# Mutating a Minibinder Against a Bacterial GNAT Acetyltransferase

The binder covered a surface of a bacterial GNAT family acetyltransferase formed by an N-terminal strand, the loop following it, and neighbouring helices and turns. This patch mixed charged side chains with an aromatic ring and accessible backbone groups.

Target sequence: MDTIDIRVDPFPTQRMLSDLWRATWEIDGLADFQSVLTRSLTHVGAYLNDELVGFANMAWDGGVHAFLVDVCVHPDYRDGGIGQSMVDKAIEVARKRGVEKIHVDFEPHLRDFYLSCGFTPTDAGVLTIR

Starting minibinder, 94 residues: SPPRTRETVRREPVELADRADALELARSVTEELDALLDDLDAAGGDPKVKQLIQVFESDDPGAEKPYSVRLDVTLRARMSGATKERLRRIILGE

The two are predicted to dock like this:
Amino acid sequence: MDTIDIRVDPFPTQRMLSDLWRATWEIDGLADFQSVLTRSLTHVGAYLNDELVGFANMAWDGGVHAFLVDVCVHPDYRDGGIGQSMVDKAIEVARKRGVEKIHVDFEPHLRDFYLSCGFTPTDAGVLTIR
Amino acid sequence: SPPRTRETVRREPVELADRADALELARSVTEELDALLDDLDAAGGDPKVKQLIQVFESDDPGAEKPYSVRLDVTLRARMSGATKERLRRIILGE
């Protein structure tokens, strides 16, 4: 029986991450994931048979605030709790590292998901600068 | 054109005192692996990779080196012996 393996700081290859981005959002993702991940507090990958099927990234500045970004689960594996498991693991790492507040920005259809992860809604602003 | 073969490289987990050093090891190995995969792809090697890189933290509060880095990679590709040696150097740190 195949099981989902949740890995902390696995540093997936550029190809693995690009494949997941294409499957999830139909875009190639970042040109260089590794430079982004080295600046993050942590990232989490979900693996099935050594294939990357989920990802979450926790950005920070070394202080008490962190930002959960790029949470995605391969479309074929949604509704199995993978997203929650990854987010819960990322929160655990952030708490251990002294983070006091985690911020997230999400599309409206994901509201119930993030509420179930423990987030409280608030007003926020996003400025597109190109 | 070289034959399609499989190369598996497993390293004993690397124990480290500093989390930043553990993360940097995992990052740098993946960066070099990415470069090798790009070179293979450009040469028509059709690489498929299984990567088991991960950073663990010990639950033992007294551990002198609480961070452990797993570095296991299997590569399947049309690749030369020189490419296999390059993979071994990346993973084993030689």
């Amino acid at each position: 029986m195949d099981t989902i393996d949740i890995r902390v700081d696995p540093f997936p290859t550029q190809r693995m991450l690009s494949d997941l981005w294409r499957a999830t959002w139909e875009i190639d993702g970042l040109a260089d994931f590794q430079s982004v991940l080295t600046r993050s507090l942590t990232h989490v990958g979900a693996y099935l048979n050594d294939e990357l099927v989920g990802f979450a990234n926790m950005a920070w500045d070394g202080g008490v605030h962190a930002f959960l970004v790029d949470v995605c689960v391969h479309p074929d594996y949604r509704d199995g709790g993978i997203g929650q498991s990854m987010v819960d693991k990322a929160i655990e790492v952030a708490r251990k590292r002294g983070v006091e507040k985690i911020h997230v920005d999400f599309e409206p259809h994901l509201r119930d998901f993030y509420l179930s992860c423990g987030f409280t809604p608030t007003d926020a602003g996003v400025l597109t600068i190109r | 054109s070289p034959p399609r073969t499989r190369e598996t490289v497993r390293r004993e987990p690397v124990e480290l005192a500093d989390r930043a050093d553990a993360l940097e090891l995992a990052r740098s190995v993946t960066e070099e692996l990415d470069a090798l995969l790009d070179d293979l792809d450009a040469a028509g090697g059709d690489p498929k990779v299984k990567q088991l890189i991960q950073v663990f933290e010990s639950d033992d509060p007294g551990a002198e080196k609480p961070y452990s880095v797993r570095l296991d990679v299997t590569l399947r590709a049309r690749m030369s012996g020189a490419t296999k040696e390059r993979l071994r150097r990346i993973i084993l740190g030689e």

The binder's first helix lay across target F11, T13 and Q14, while its third strand ran beside target R7 and D9. All structures and effects here were computed, and none was confirmed by experiment.

Each step mutated the parent sequence, meaning the best design up to that point. Residues belong to the binder unless marked as the target's.

## Step 1: L52R

The predicted effect of L52R, in the third strand, was positive, and the variant became the parent sequence. Leucine had only grazed target R7 and D50. Arginine lay against target D50 and formed a salt bridge with it, an attraction that apparently outweighed the nearby positive charge of target R7.

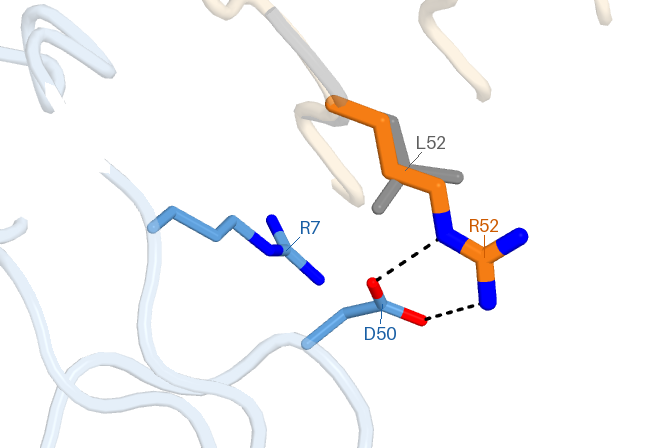
L52R beside target R7 and D50, with the old side chain gray, the new one orange and target residues blue. Throughout, dashed lines are the polar contacts of just the one model drawn; some don't hold up in repeat predictions, and the text doesn't count them.

## Step 2: D34S

With D34S in the first helix, the design was predicted to bind much more weakly and was discarded. Serine kept aspartate's hydrogen bond to the backbone of target Q14 but no longer rested against target T13 and Q14. That lost packing may have contributed, as may the loss of a backbone hydrogen bond from P47 to target R15.

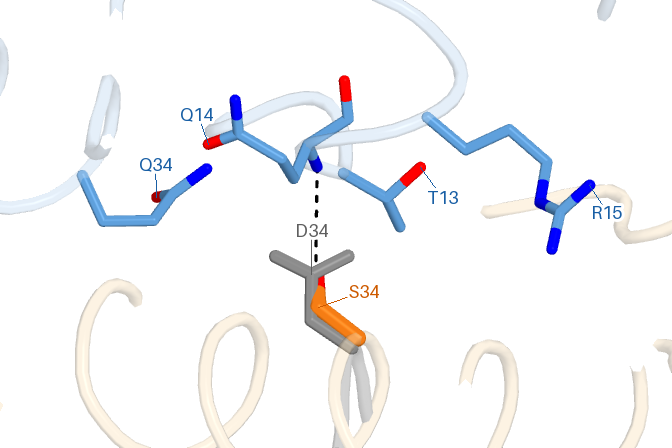
D34S with target T13, Q14, R15 and Q34.

## Step 3: L37D and G93D

Together, L37D and G93D had a positive predicted effect, and both were carried forward. Position 37, in the first helix, exchanged packing against target T13 for a salt bridge with target R15, and K48 gained one with target E51. Position 93, in the second helix, had no lasting target contact before or after. L37D therefore seemed the likelier contributor, although it was not tested alone.

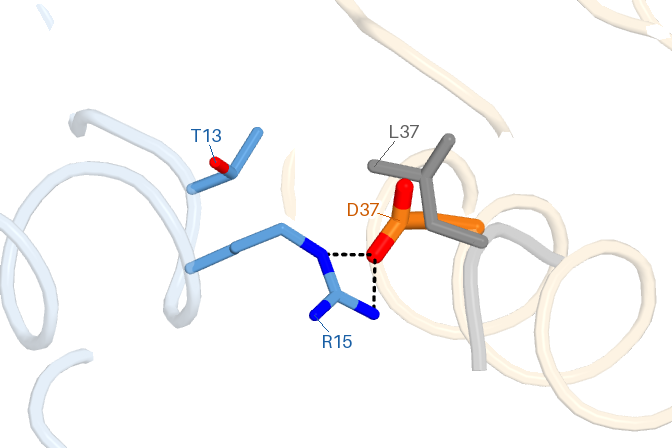
L37D with target T13 and R15.

## Step 4: R27K

The first-helix mutation R27K was negative in the prediction and was dropped. Lysine preserved arginine's contact with target F11 and also reached target Q34 and T38. However, E31 approached the like-charged target D32, and Q51 lost its hydrogen bond to the backbone of target T13, possibly offsetting the added packing.

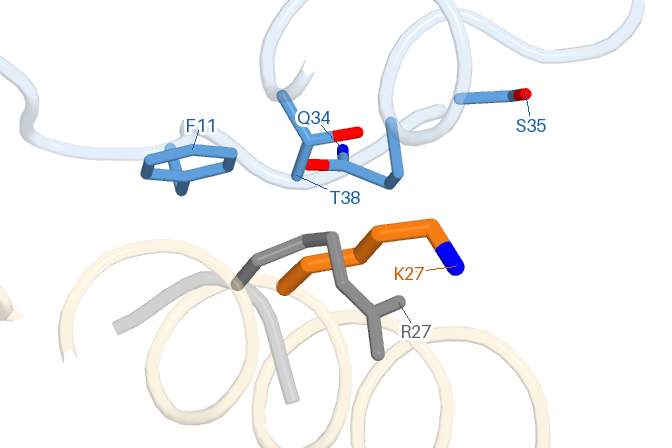
R27K with target F11, Q34, S35 and T38.

## Step 5: D34N

The D34N variant was predicted to bind far more weakly, so the parent sequence stood. Aspartate had contacted target T13 and Q14. Asparagine is similar in size but neutral, and because the variant could not be placed reliably on the target, no contacts explained the result.

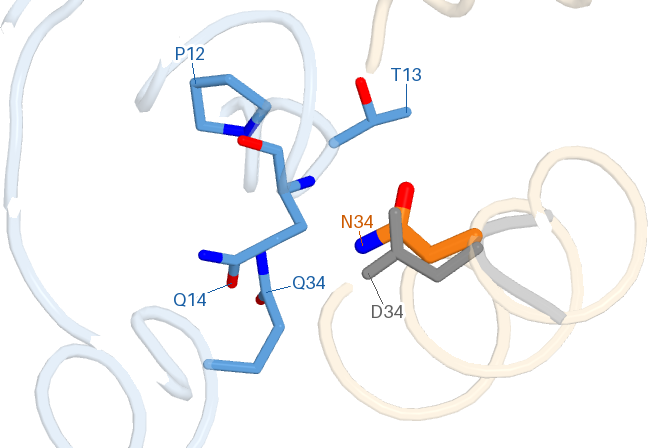
D34N laid onto the parent's pose, near target P12, T13, Q14 and Q34.

## Step 6: R52E

Reversing a charge with R52E had a strongly negative predicted effect, and arginine stayed. Glutamate formed a salt bridge with target R7 but put a negative charge beside target D50, arginine's former partner. This suggested that complementing target D50 mattered more here than pairing with target R7.

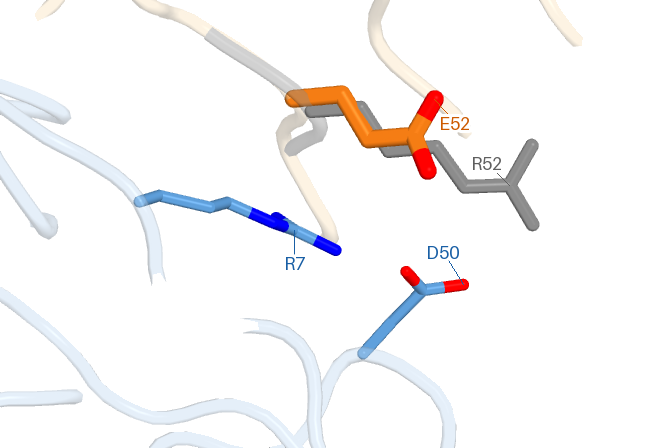
R52E with target R7 and D50.

## Step 7: R27S, D34N and Q54E

The variant carrying R27S, D34N and Q54E was predicted to bind more tightly and became the parent sequence. S27 remained against target F11 and added a backbone hydrogen bond to target Q34. N34 reproduced aspartate's contacts. In the third strand, E54 stayed against target R7, plausibly a favourable neighbour for an acid, although it left target V8 and lay near target D5.

No single mutation could be credited. D34N alone had been strongly negative in the prediction, so its effect appeared to depend on the surrounding sequence.

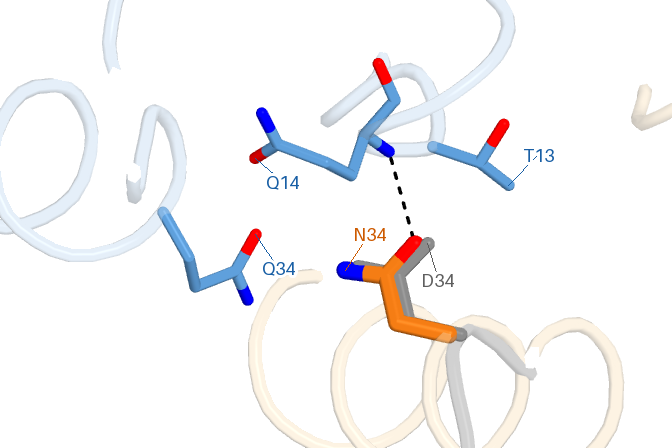
D34N with target T13, Q14 and Q34.

## Step 8: D37M, D41Q and R52D

Much weaker binding was predicted for D37M, D41Q and R52D, and none was kept. Both helix aspartates had formed salt bridges with target R15; methionine scarcely reached it, and glutamine offered a neutral hydrogen bond. D52 switched partners from target D50 to target R7, echoing step 6. Either disruption could have been costly.

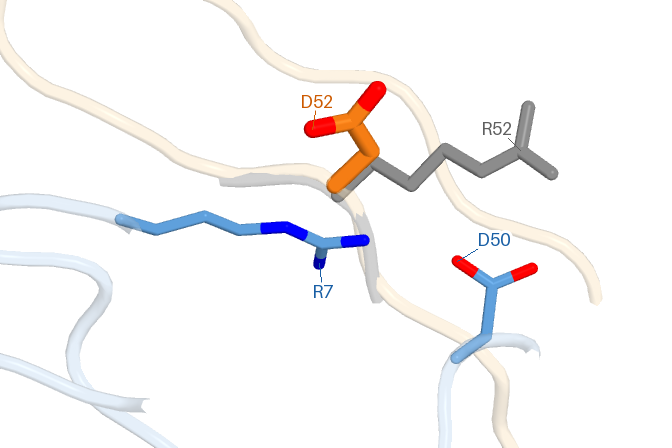
R52D with target R7 and D50.

## Step 9: R19Y, K48I and E57Q

The combination of R19Y, K48I and E57Q was rejected with a large negative predicted effect. In the parent, first-helix R19 had paired with target D9 and hydrogen-bonded to the backbone of target L41. In the third strand, K48 had paired with target E51, while E57 only brushed target K96. All three charges disappeared, but without a dependable pose the cause remained unresolved.

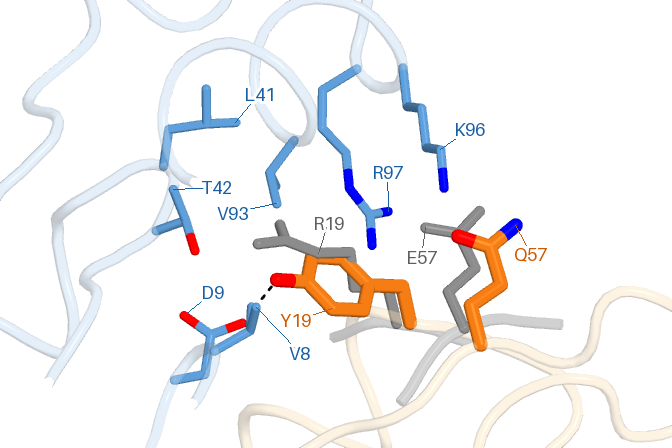
R19Y and E57Q with target residues including D9, L41, K96 and R97.

## Step 10: S28Y, E31L and D37Y

With S28Y, E31L and D37Y in its first helix, the binder was predicted to bind far more weakly, and the parent sequence was retained. S28 and E31 had made little or no target contact, whereas D37 had a salt bridge to target R15 that tyrosine could not reproduce. The variant's placement was too uncertain to confirm this explanation.

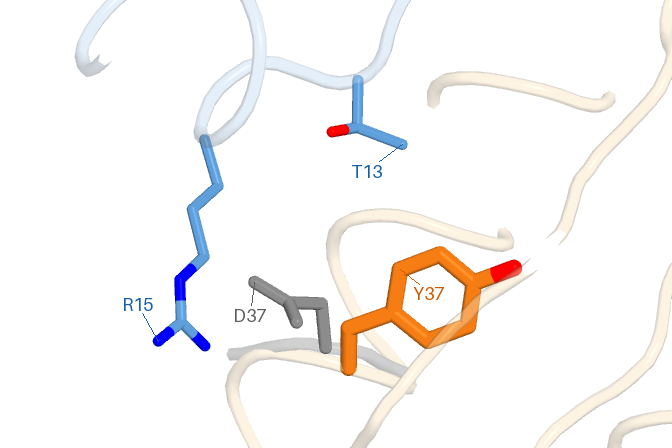
D37Y with target T13 and R15.

## Step 11: N34D, D37M and K48R

The predicted effect of N34D, D37M and K48R was strongly negative, and they were set aside. Position 34 kept its contacts, but M37 lost the salt bridge to target R15, and R48, although still positive, lost the one to target E51. A new bridge from D38 to target R15 evidently did not compensate.

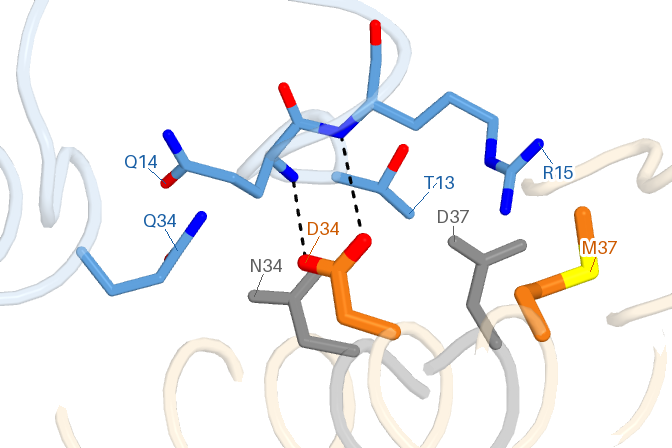
N34D and D37M with target T13, Q14, R15 and Q34.

## Step 12: V49F

V49F, in the third strand, gave weaker predicted binding and was not adopted. Valine had sat against target T13; phenylalanine instead made a backbone hydrogen bond to target R15. The larger ring may have displaced its neighbours, since D41 lost its salt bridge and Q51 lost hydrogen bonds to target R7 and T13.

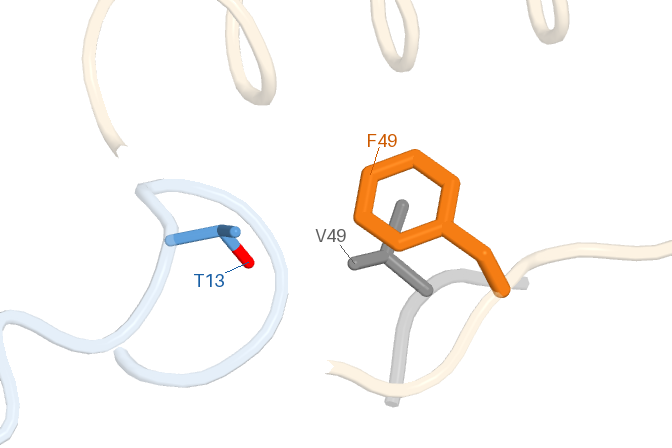
V49F with target T13.

## Step 13: S27H, T30Q and K50R

For S27H, T30Q and K50R, the predicted effect was sharply negative, leaving the parent sequence unchanged. S27 and T30 had fitted against target F11, and K50 had paired with target E51. Each replacement was larger, so crowding was possible, but no trustworthy pose emerged to show it.

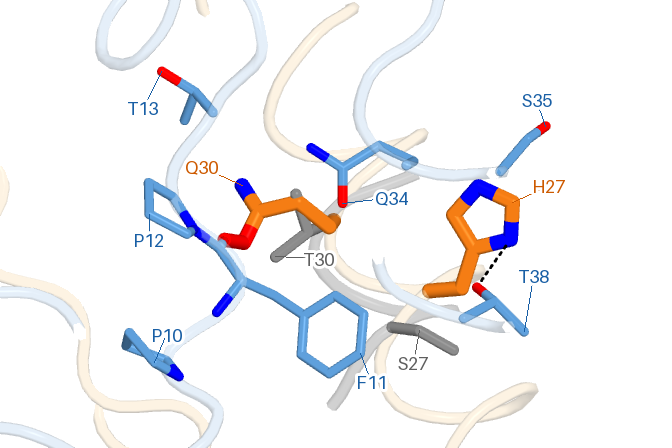
T30Q and S27H with target residues including F11, T13 and Q34.

## Step 14: T30L

On its own, T30L in the first helix gave much weaker predicted binding, and threonine stayed. Leucine still touched target F11, T13 and Q34 but lacked the hydroxyl that had bonded to the backbone of target F11. Q51 also lost hydrogen bonds. Hydrophobic bulk seemed a poor substitute for a small polar group here.

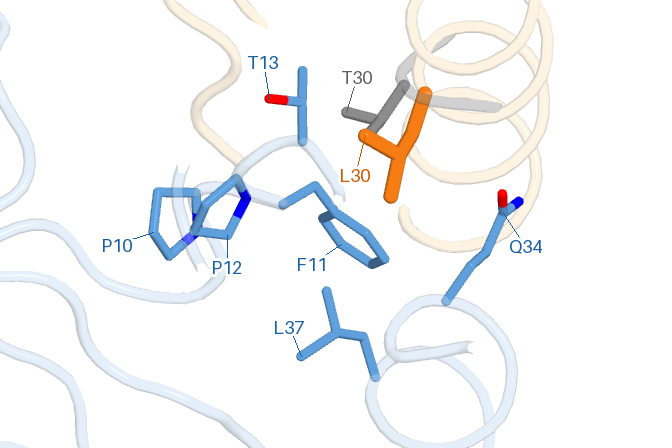
T30L with target residues including F11, T13 and Q34.

## Step 15: A26L and E57K

The pair A26L and E57K had a strongly negative predicted effect and was discarded. In the first helix, A26 had rested against target F11, perhaps leaving little room for leucine. E57K introduced a positive charge at a position near target K96. Neither explanation could be checked, because the modelled complex was unreliable.

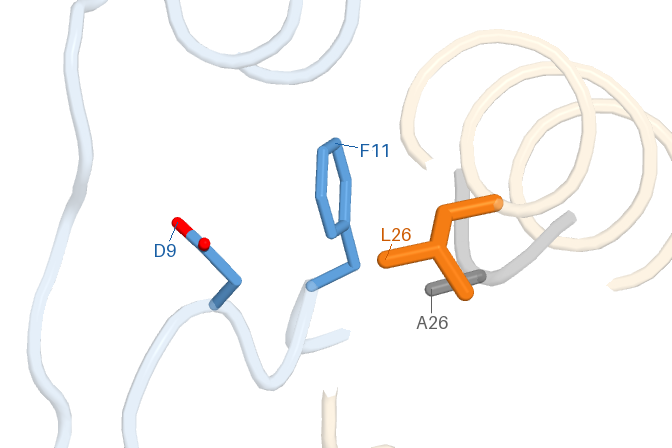
A26L with target D9 and F11.

## Step 16: N34D, R52E and E54Q

Combining N34D, R52E and E54Q produced a design predicted to bind far more weakly, which was not retained. Position 34 held its contacts, and Q54 added a hydrogen bond to the backbone of target V8. E52, however, lost the bridge to target D50 and hardly met target R7, consistent with the penalty for R52E alone.

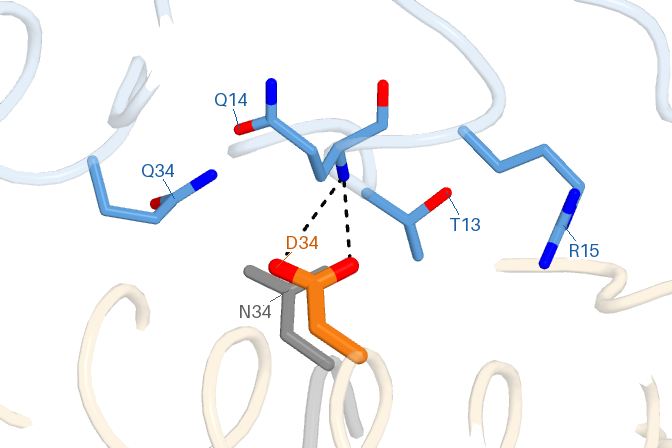
N34D with target T13, Q14, R15 and Q34.

## Step 17: T30I, K50I and E54Q

A large negative predicted effect followed T30I, K50I and E54Q, and the parent sequence stood. Both isoleucines maintained packing, but I30 lost the hydrogen bond to the backbone of target F11 and I50 the salt bridge to target E51. Q54 added contact with target P10. As in step 14, packing apparently failed to replace polar interactions, though the mutations were not separated.

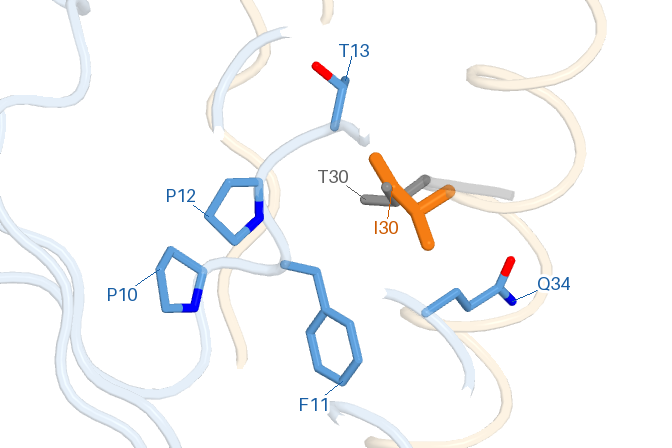
T30I with target P10, F11, P12, T13 and Q34.

## The final design and the target's preferences

The best design came from step 7 and carried R27S, D34N, L37D, L52R, Q54E and G93D. Its interface was confidently modelled, and it was predicted to bind much more tightly than the starting design.

Final sequence: SPPRTRETVRREPVELADRADALELASSVTEELNALDDDLDAAGGDPKVKQRIEVFESDDPGAEKPYSVRLDVTLRARMSGATKERLRRIILDE

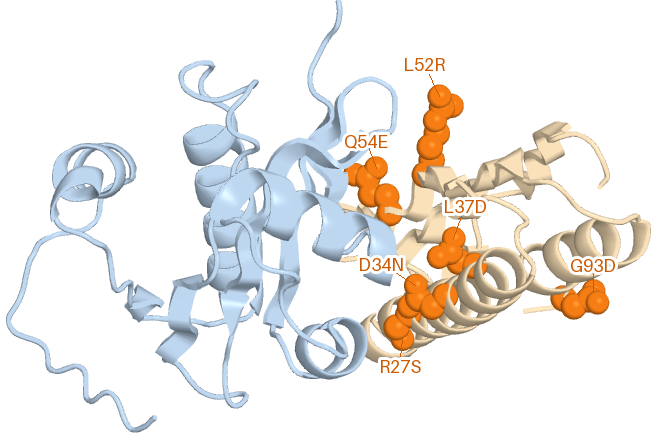
The final complex, with the target pale blue, the binder pale orange and side chains that differ from the start as orange spheres.

Along the first helix, the predictions favoured small residues at 26 and 27 against target F11, threonine at 30 to bond with its backbone, and acids at 37 and 41 facing target R15. R19 paired with target D9. Position 34 suited a side chain reaching target T13 and Q14, with asparagine favoured only alongside R27S and Q54E.

Along the third strand, they favoured valine over phenylalanine at 49, lysines at 48 and 50 near target E51, and arginine at 52 against target D50, while Q51 and V55 supplied hydrogen bonds to the target backbone. Preferences drawn from combined mutations were less certain. Overall, the predictions argued against an acid at 52, serine at 34, added bulk around target F11, and trading salt bridges or hydrogen bonds for hydrophobic side chains.